Designing a minibinder for the U-box domain of Arabidopsis U-box protein 18

A protein surface that mixes hydrocarbon with exposed polar groups poses an awkward problem. A binder must cover the greasy parts without cutting the polar ones off from water and leaving them unpaired. This site on the U-box domain of Arabidopsis thaliana U-box domain-containing protein 18 is such a surface, with a tryptophan, prolines and aliphatic side chains set among serines, charged groups and loop backbone.

The target sequence was: LKVEDLLCPISLEIMTDPVVIETGHTYDRSSITKWFGSGNITCPITGKILTSTELVDNVSVRQVIRKHCKTNGIV

The starting design, a helical minibinder of 82 residues, was: SRAYRRYLERSRRAHQRQLANIQRMLAKHLRALAASGGASEGKKAEIRKKIRTLREFITLFKALIPKLKRLEVEALRAEAAQ

The two are predicted to dock like this:
């Protein structure tokens, strides 16, 4: 698994709270929440206009990030 | 690798597109605030918060785009050296 798969596509920082939006893309919750709050009701990567801003936890990616951080000594 | 370079290119292009979009949005909100003489203080505060957040994203993307370009060039050079 590549390190870039753990990065938020908006900030390019390792996600701490990965969430999935309507398009199936994963972002850090803090970044996508700010994105929506600024009036951008779009997928940041694709630009697609969204019908919902509902966020769903990405448990699988969270587990991968926790394992990566534990293996590399990051808490 | 070729896949990593393509990821960087796509990311850079996405940030460039969204930078243009959020700059247009900022301009719209600035005009709305200037025209808001009759609006409530609560509405004006909402517009100002959006302006502040958009400026934060603009600053971030302006920093990220050249970083992504440098990484893209480095990845291309590494690919060509093989």
């Amino acid at each position: 698994l590549k390190v870039e798969d753990l990065l938020c596509p908006i900030s390019l920082e390792i996600m701490t709270d990965p969430v999935v939006i309507e398009t199936g893309h994963t972002y850090d919750r803090s970044s996508i929440t700010k994105w929506f709050g600024s009036g951008n009701i779009t997928c940041p990567i694709t630009g697609k206009i969204l019908t919902s801003t509902e966020l769903v936890d990405n448990v699988s990616v969270r587990q991968v990030i926790r394992k990566h951080c534990k293996t590399n000594g990051i808490v | 690798s070729r896949a990593y370079r393509r990821y960087l290119e796509r990311s850079r292009r996405a940030h460039q597109r969204q930078l243009a979009n959020i700059q247009r949005m900022l301009a719209k909100h600035l005009r709305a605030l200037a025209a808001s003489g009759g609006a409530s203080e609560g509405k004006k505060a909402e517009i100002r918060k959006k302006i502040r957040t958009l400026r934060e994203f603009i600053t971030l993307f302006k920093a990220l785009i050249p970083k992504l370009k440098r990484l893209e060039v480095e990845a291309l050079r590494a690919e060509a050296a093989q």

All structures here were predicted, and every effect on binding was estimated from those models rather than measured. Each round mutated the parent sequence, meaning the best design up to that point, and was compared with it.

1. T53I/L54D left computed binding about the same. On the binder's second helix, Ile53 kept threonine's contacts with target Lys34 and Ser38 and also reached Gly37. Asp54 hydrogen-bonded to target Ser38, where leucine had simply rested against it. The new contacts brought no net advantage, and the starting design remained the parent sequence.

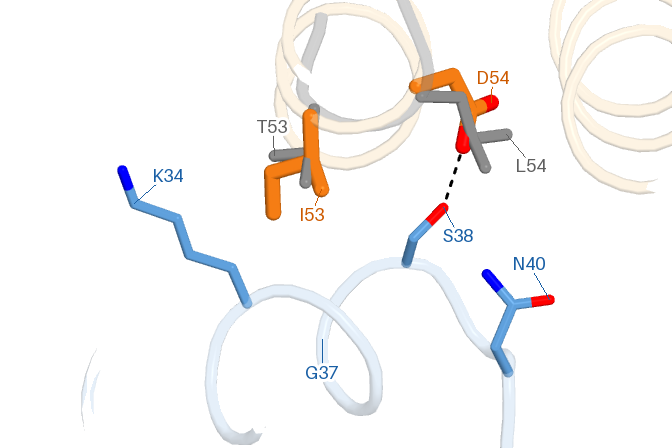
T53I/L54D beside target Lys34, Gly37, Ser38 and Asn40, with old side chains in gray, new ones in orange and target residues in blue. In every panel, a dashed line is a polar contact in that particular model; the description keeps to bonds found in a majority of the models.

2. M25Q was expected to reduce affinity sharply. Met25, on the binder's first helix, had lain against target Gly39 and Asn40, and with glutamine the model could not place the binder reliably. The side chains are similar in length, which suggested that methionine's nonpolar character mattered.

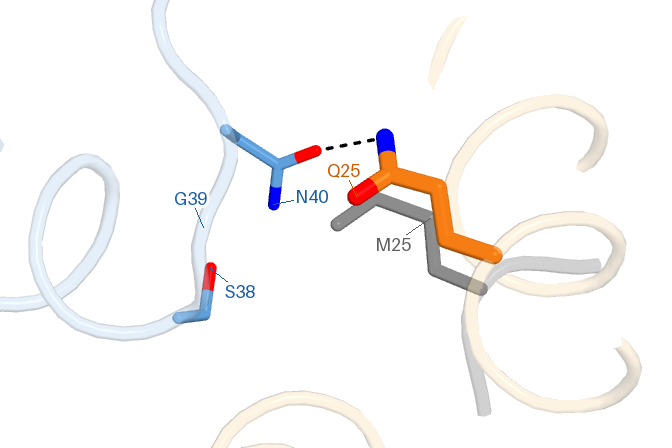
M25Q with target Ser38, Gly39 and Asn40.

3. M25N made the design far less likely to bind, by the model. Again there was no dependable complex to inspect. Asparagine is both polar and shorter than methionine, so it was probably another poor cover for the target's Gly39 loop. Met25 stayed.

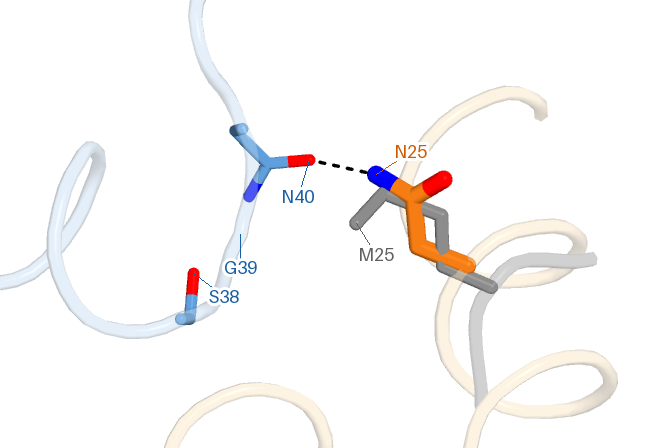
M25N near target Ser38, Gly39 and Asn40.

4. Y7W was expected to enhance affinity. Tyr7, on the first helix, had leaned on target Glu4, and tryptophan kept that contact while extending to target Leu12. Its larger ring system plausibly buried more hydrophobic surface. This variant became the parent sequence.

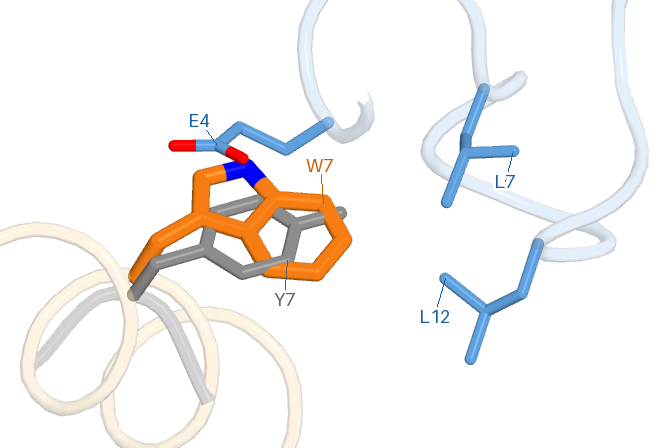
Y7W with target Glu4, Leu7 and Leu12.

5. With T53I alone, computed binding went down. Threonine had touched target Lys34 and Ser38, whereas isoleucine here met only Ser38. Binder Trp7 also lost target Leu12, and binder Lys50 lost Ser38, hinting at a shift in how the whole binder sat. Thr53 was retained.

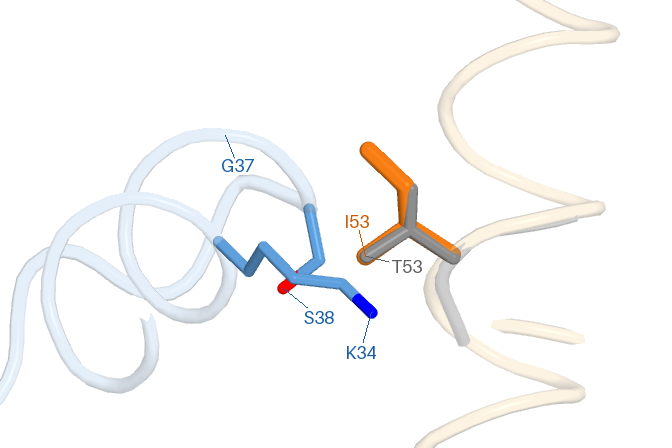
T53I beside target Lys34, Gly37 and Ser38.

6. Q18I lowered computed binding steeply. Gln18, on the first helix, had rested on target Trp35 and hydrogen-bonded to the backbone of target Pro44. Isoleucine gave no trustworthy arrangement. It cannot make that bond, but shape was another possible cause, since it branches right beside the helix backbone.

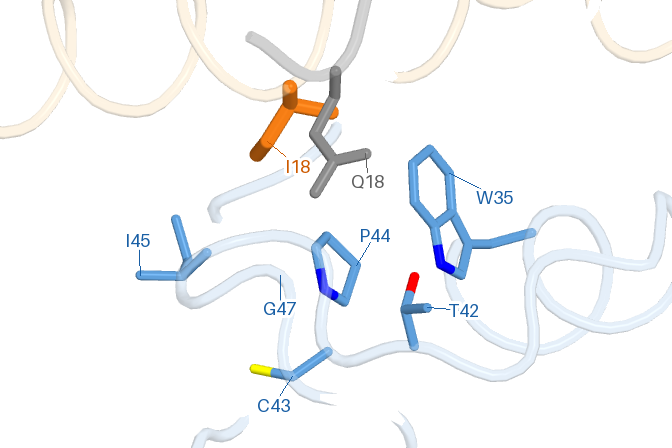
Q18I among target Trp35, Pro44, Ile45 and their neighbors.

7. H15W was predicted to reduce affinity greatly. Binder His15 had hydrogen-bonded to the backbone of target Pro9 and Ile10, and after the mutation the binder's placement was uncertain. The bulky indole probably could not reproduce the bonding geometry of histidine's compact ring.

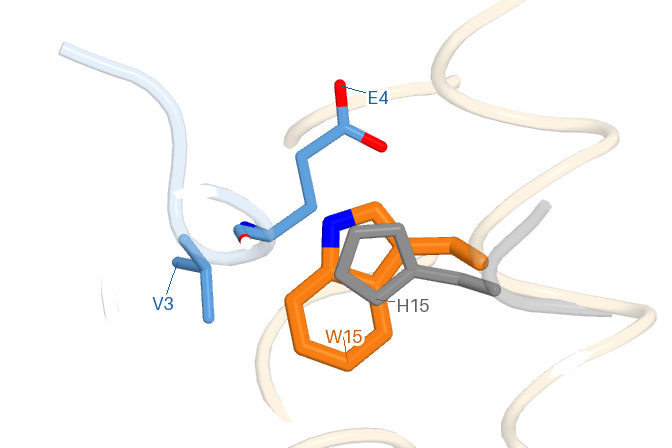
H15W with target Val3 and Glu4, the old binder laid onto the new pose.

8. After W7R, the model rated binding much less likely. Binder Trp7 had covered target Glu4 and Leu12. Arginine might in principle pair with the glutamate, but no convincing complex emerged. An aromatic face, which tyrosine and tryptophan both offer, seemed more useful here than a complementary charge.

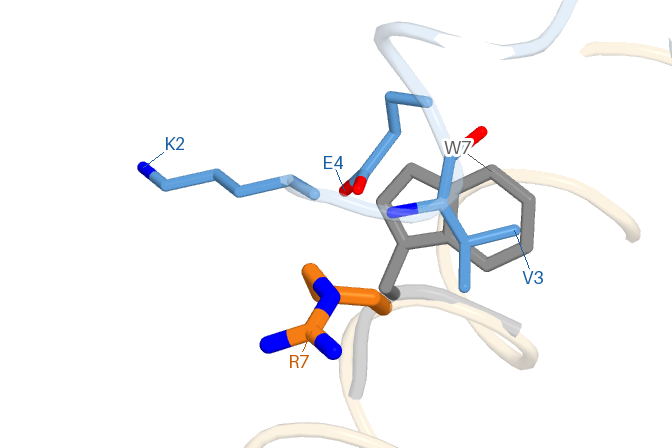
W7R with target Lys2, Val3 and Glu4, the old binder superimposed on the new pose.

9. Q18S was expected to reduce affinity. Serine preserved glutamine's contact with target Trp35 and its bond to the Pro44 backbone. Elsewhere, binder Asn21 lost its hydrogen bond to target Asn40, while binder His29 gained one to the backbone of target Ser38. The smaller side chain may have left the space beside Trp35 underfilled.

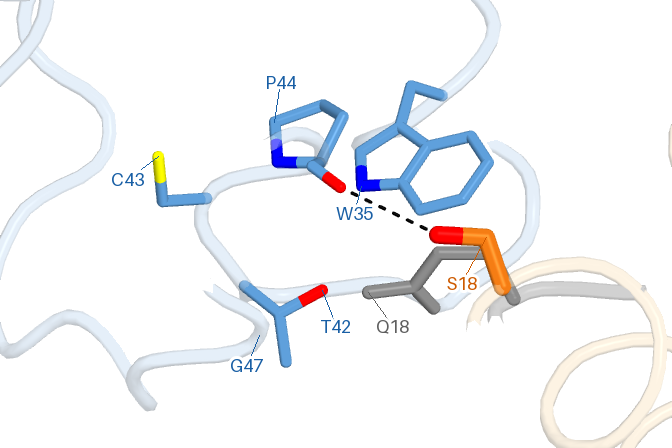
Q18S near target Trp35, Thr42, Cys43, Pro44 and Gly47.

10. L54D by itself nudged computed binding down. Aspartate replaced leucine's packing against target Ser38 with a hydrogen bond, and binder His29 bonded to that serine's backbone. However, binder Trp7 parted from target Leu12, and binder Asn21 and Met25 from target Asn40. Those losses may have narrowly outweighed the gains, and the parent sequence stood.

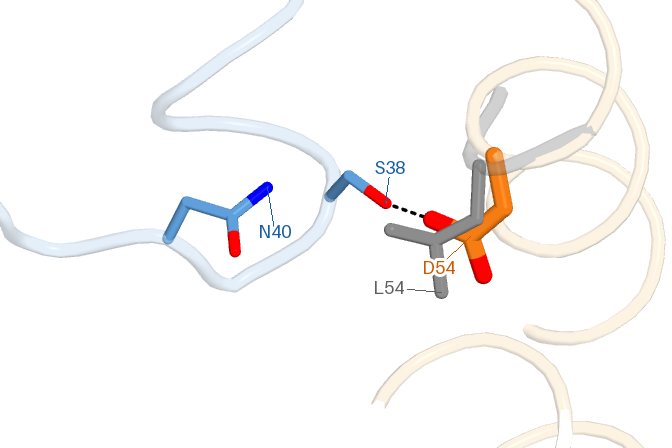
L54D with target Ser38 and Asn40.

11. I22Q/L54S made binding less likely, according to the model. Gln22 sat against target Trp35 as isoleucine had, but Ser54 only grazed target Ser38, where leucine had made fuller contact. Binder Trp7 and Met25 again lost target Leu12 and Asn40, respectively. Both mutations removed hydrophobic bulk, and their effects could not be separated.

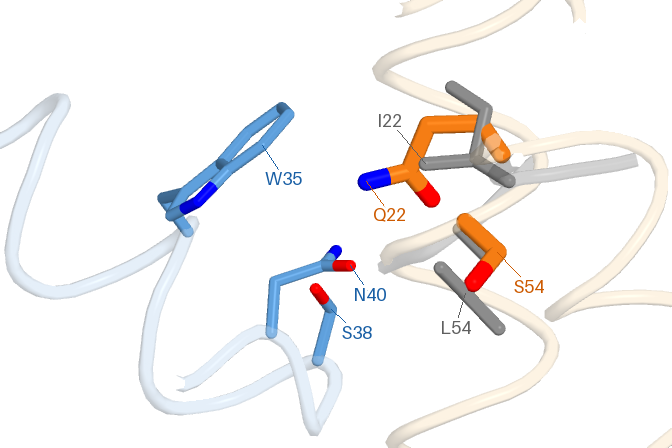
I22Q/L54S beside target Trp35, Ser38 and Asn40.

12. Q18L/L54D left predicted affinity essentially unchanged. Leu18 gave up glutamine's hydrogen bond but nestled against target Trp35 and Pro44, while Asp54 bonded to target Ser38. Some packing disappeared elsewhere, including that of binder Ile22 on Trp35. The pair was not kept, but it suggested that position 18 could do without its hydrogen bond.

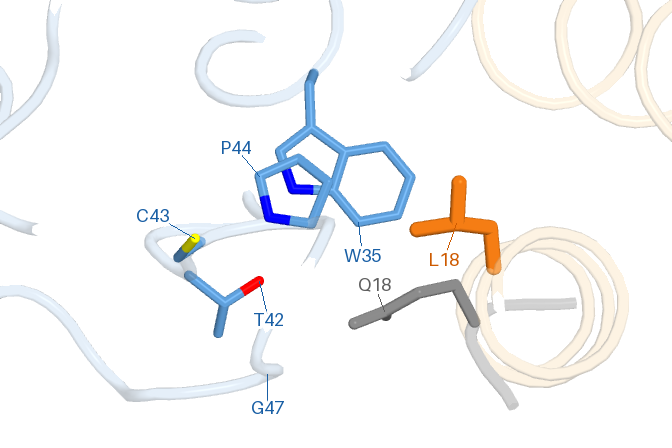
Q18L with target Trp35, Thr42, Cys43, Pro44 and Gly47.

13. S11W sent computed binding far down. The binder's Ser11, on the first helix, had only brushed target Leu12, and with tryptophan the model found no reliable fit. A light contact need not mean there is room to spare, and so large a ring may have crowded the interface.

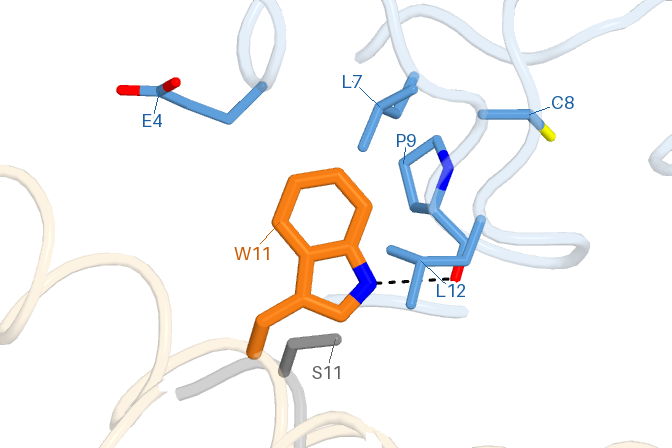
Binder mutation S11W near target Glu4, Leu7, Cys8, Pro9 and Leu12.

14. L64T was expected to weaken affinity severely. Leu64, on the second helix, had lain across target Ser11 and Leu12. The threonine variant could not be positioned with confidence, perhaps because a shorter, more polar side chain covered that loop poorly. Threonine is also less favorable in a helix.

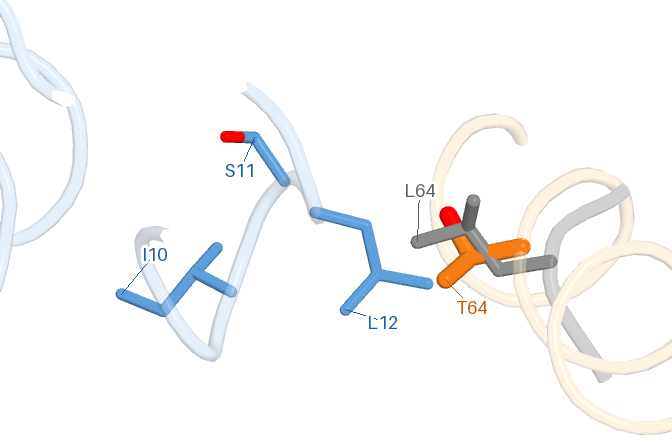
L64T with target Ile10, Ser11 and Leu12.

15. With A14L/Q18L, computed binding went up. Leu14 presented a larger hydrophobic side chain to target Ile45, which alanine had already touched. Leu18 stayed on target Trp35 and exchanged the hydrogen bond to Pro44 for packing. Binder Trp7 also reached target Leu7, and binder Arg17 bonded to the Pro44 backbone, although binder Asn21 lost target Asn40 and binder Leu64 lost target Ser11. Together the leucines probably covered this nonpolar patch more fully, and both entered the parent sequence.

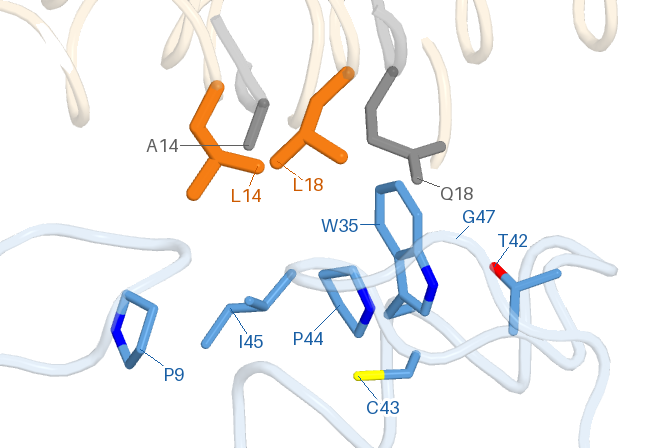
A14L/Q18L among target Pro9, Trp35, Pro44, Ile45 and their neighbors.

16. L54D, made on this new parent sequence, was expected to enhance affinity slightly. Once more a hydrogen bond to target Ser38 replaced leucine's packing. Binder Asn21 gained contact with target Trp35, while binder Thr53 lost Ser38. The mutation was kept. Since the same bond had accompanied a small decline in round 10, its value apparently depended on the surrounding residues.

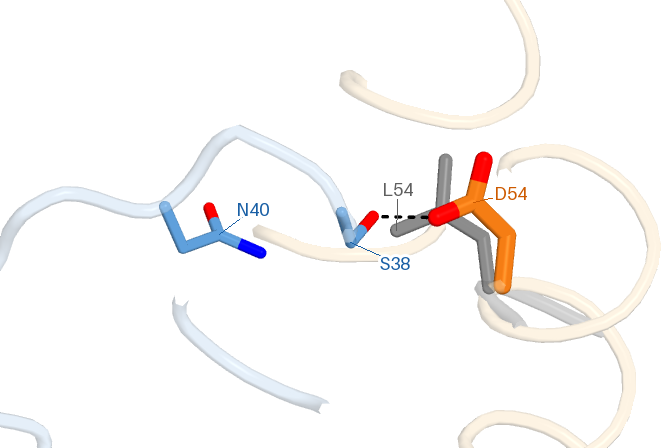
L54D beside target Ser38 and Asn40.

The best design overall carried Y7W/A14L/Q18L/L54D and was, by the model, far more likely to bind than the start, with a confidently predicted interface. It differed from the round 12 variant only by A14L, which supported a contribution from Leu14 itself.

Its sequence was: SRAYRRWLERSRRLHQRLLANIQRMLAKHLRALAASGGASEGKKAEIRKKIRTDREFITLFKALIPKLKRLEVEALRAEAAQ

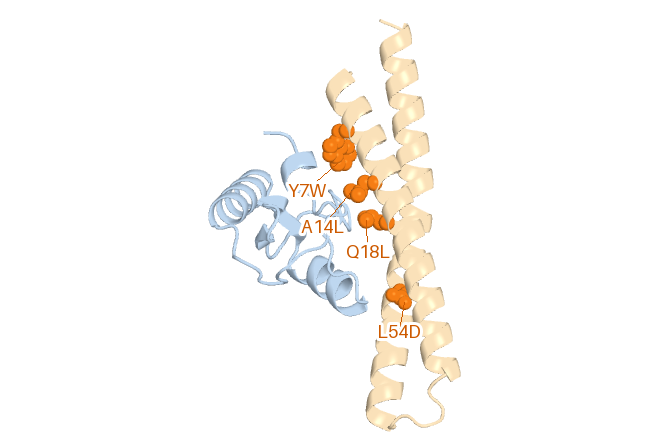
The whole final complex, with the target in pale blue, the binder in pale orange and the side chains that differ from the start as orange spheres.

For this target, the predictions favored well-fitted hydrophobic cover interspersed with hydrogen bonds to the backbone. On the binder's first helix, that meant tryptophan at position 7 over target Glu4, Leu7 and Leu12, leucine at 14 against target Ile45, and leucine at 18 against target Trp35 and Pro44. It also meant keeping His15 for the backbone of target Pro9 and Ile10, and Met25 over target Gly39.

On the second helix, the models favored Leu64 against target Leu12 and Thr53 beside target Lys34. Aspartate at 54, bonded to target Ser38, offered a small predicted benefit only once Leu14 and Leu18 were present. Binder Phe57 and Phe61 covered target Ile10 and Trp35 in both the starting and final complexes, though neither was varied. The predictions argued against polar amides at 25, arginine at 7, tryptophan at 11 or 15, threonine at 64, and serine or isoleucine at 18, where shape appeared to matter as much as hydrophobicity.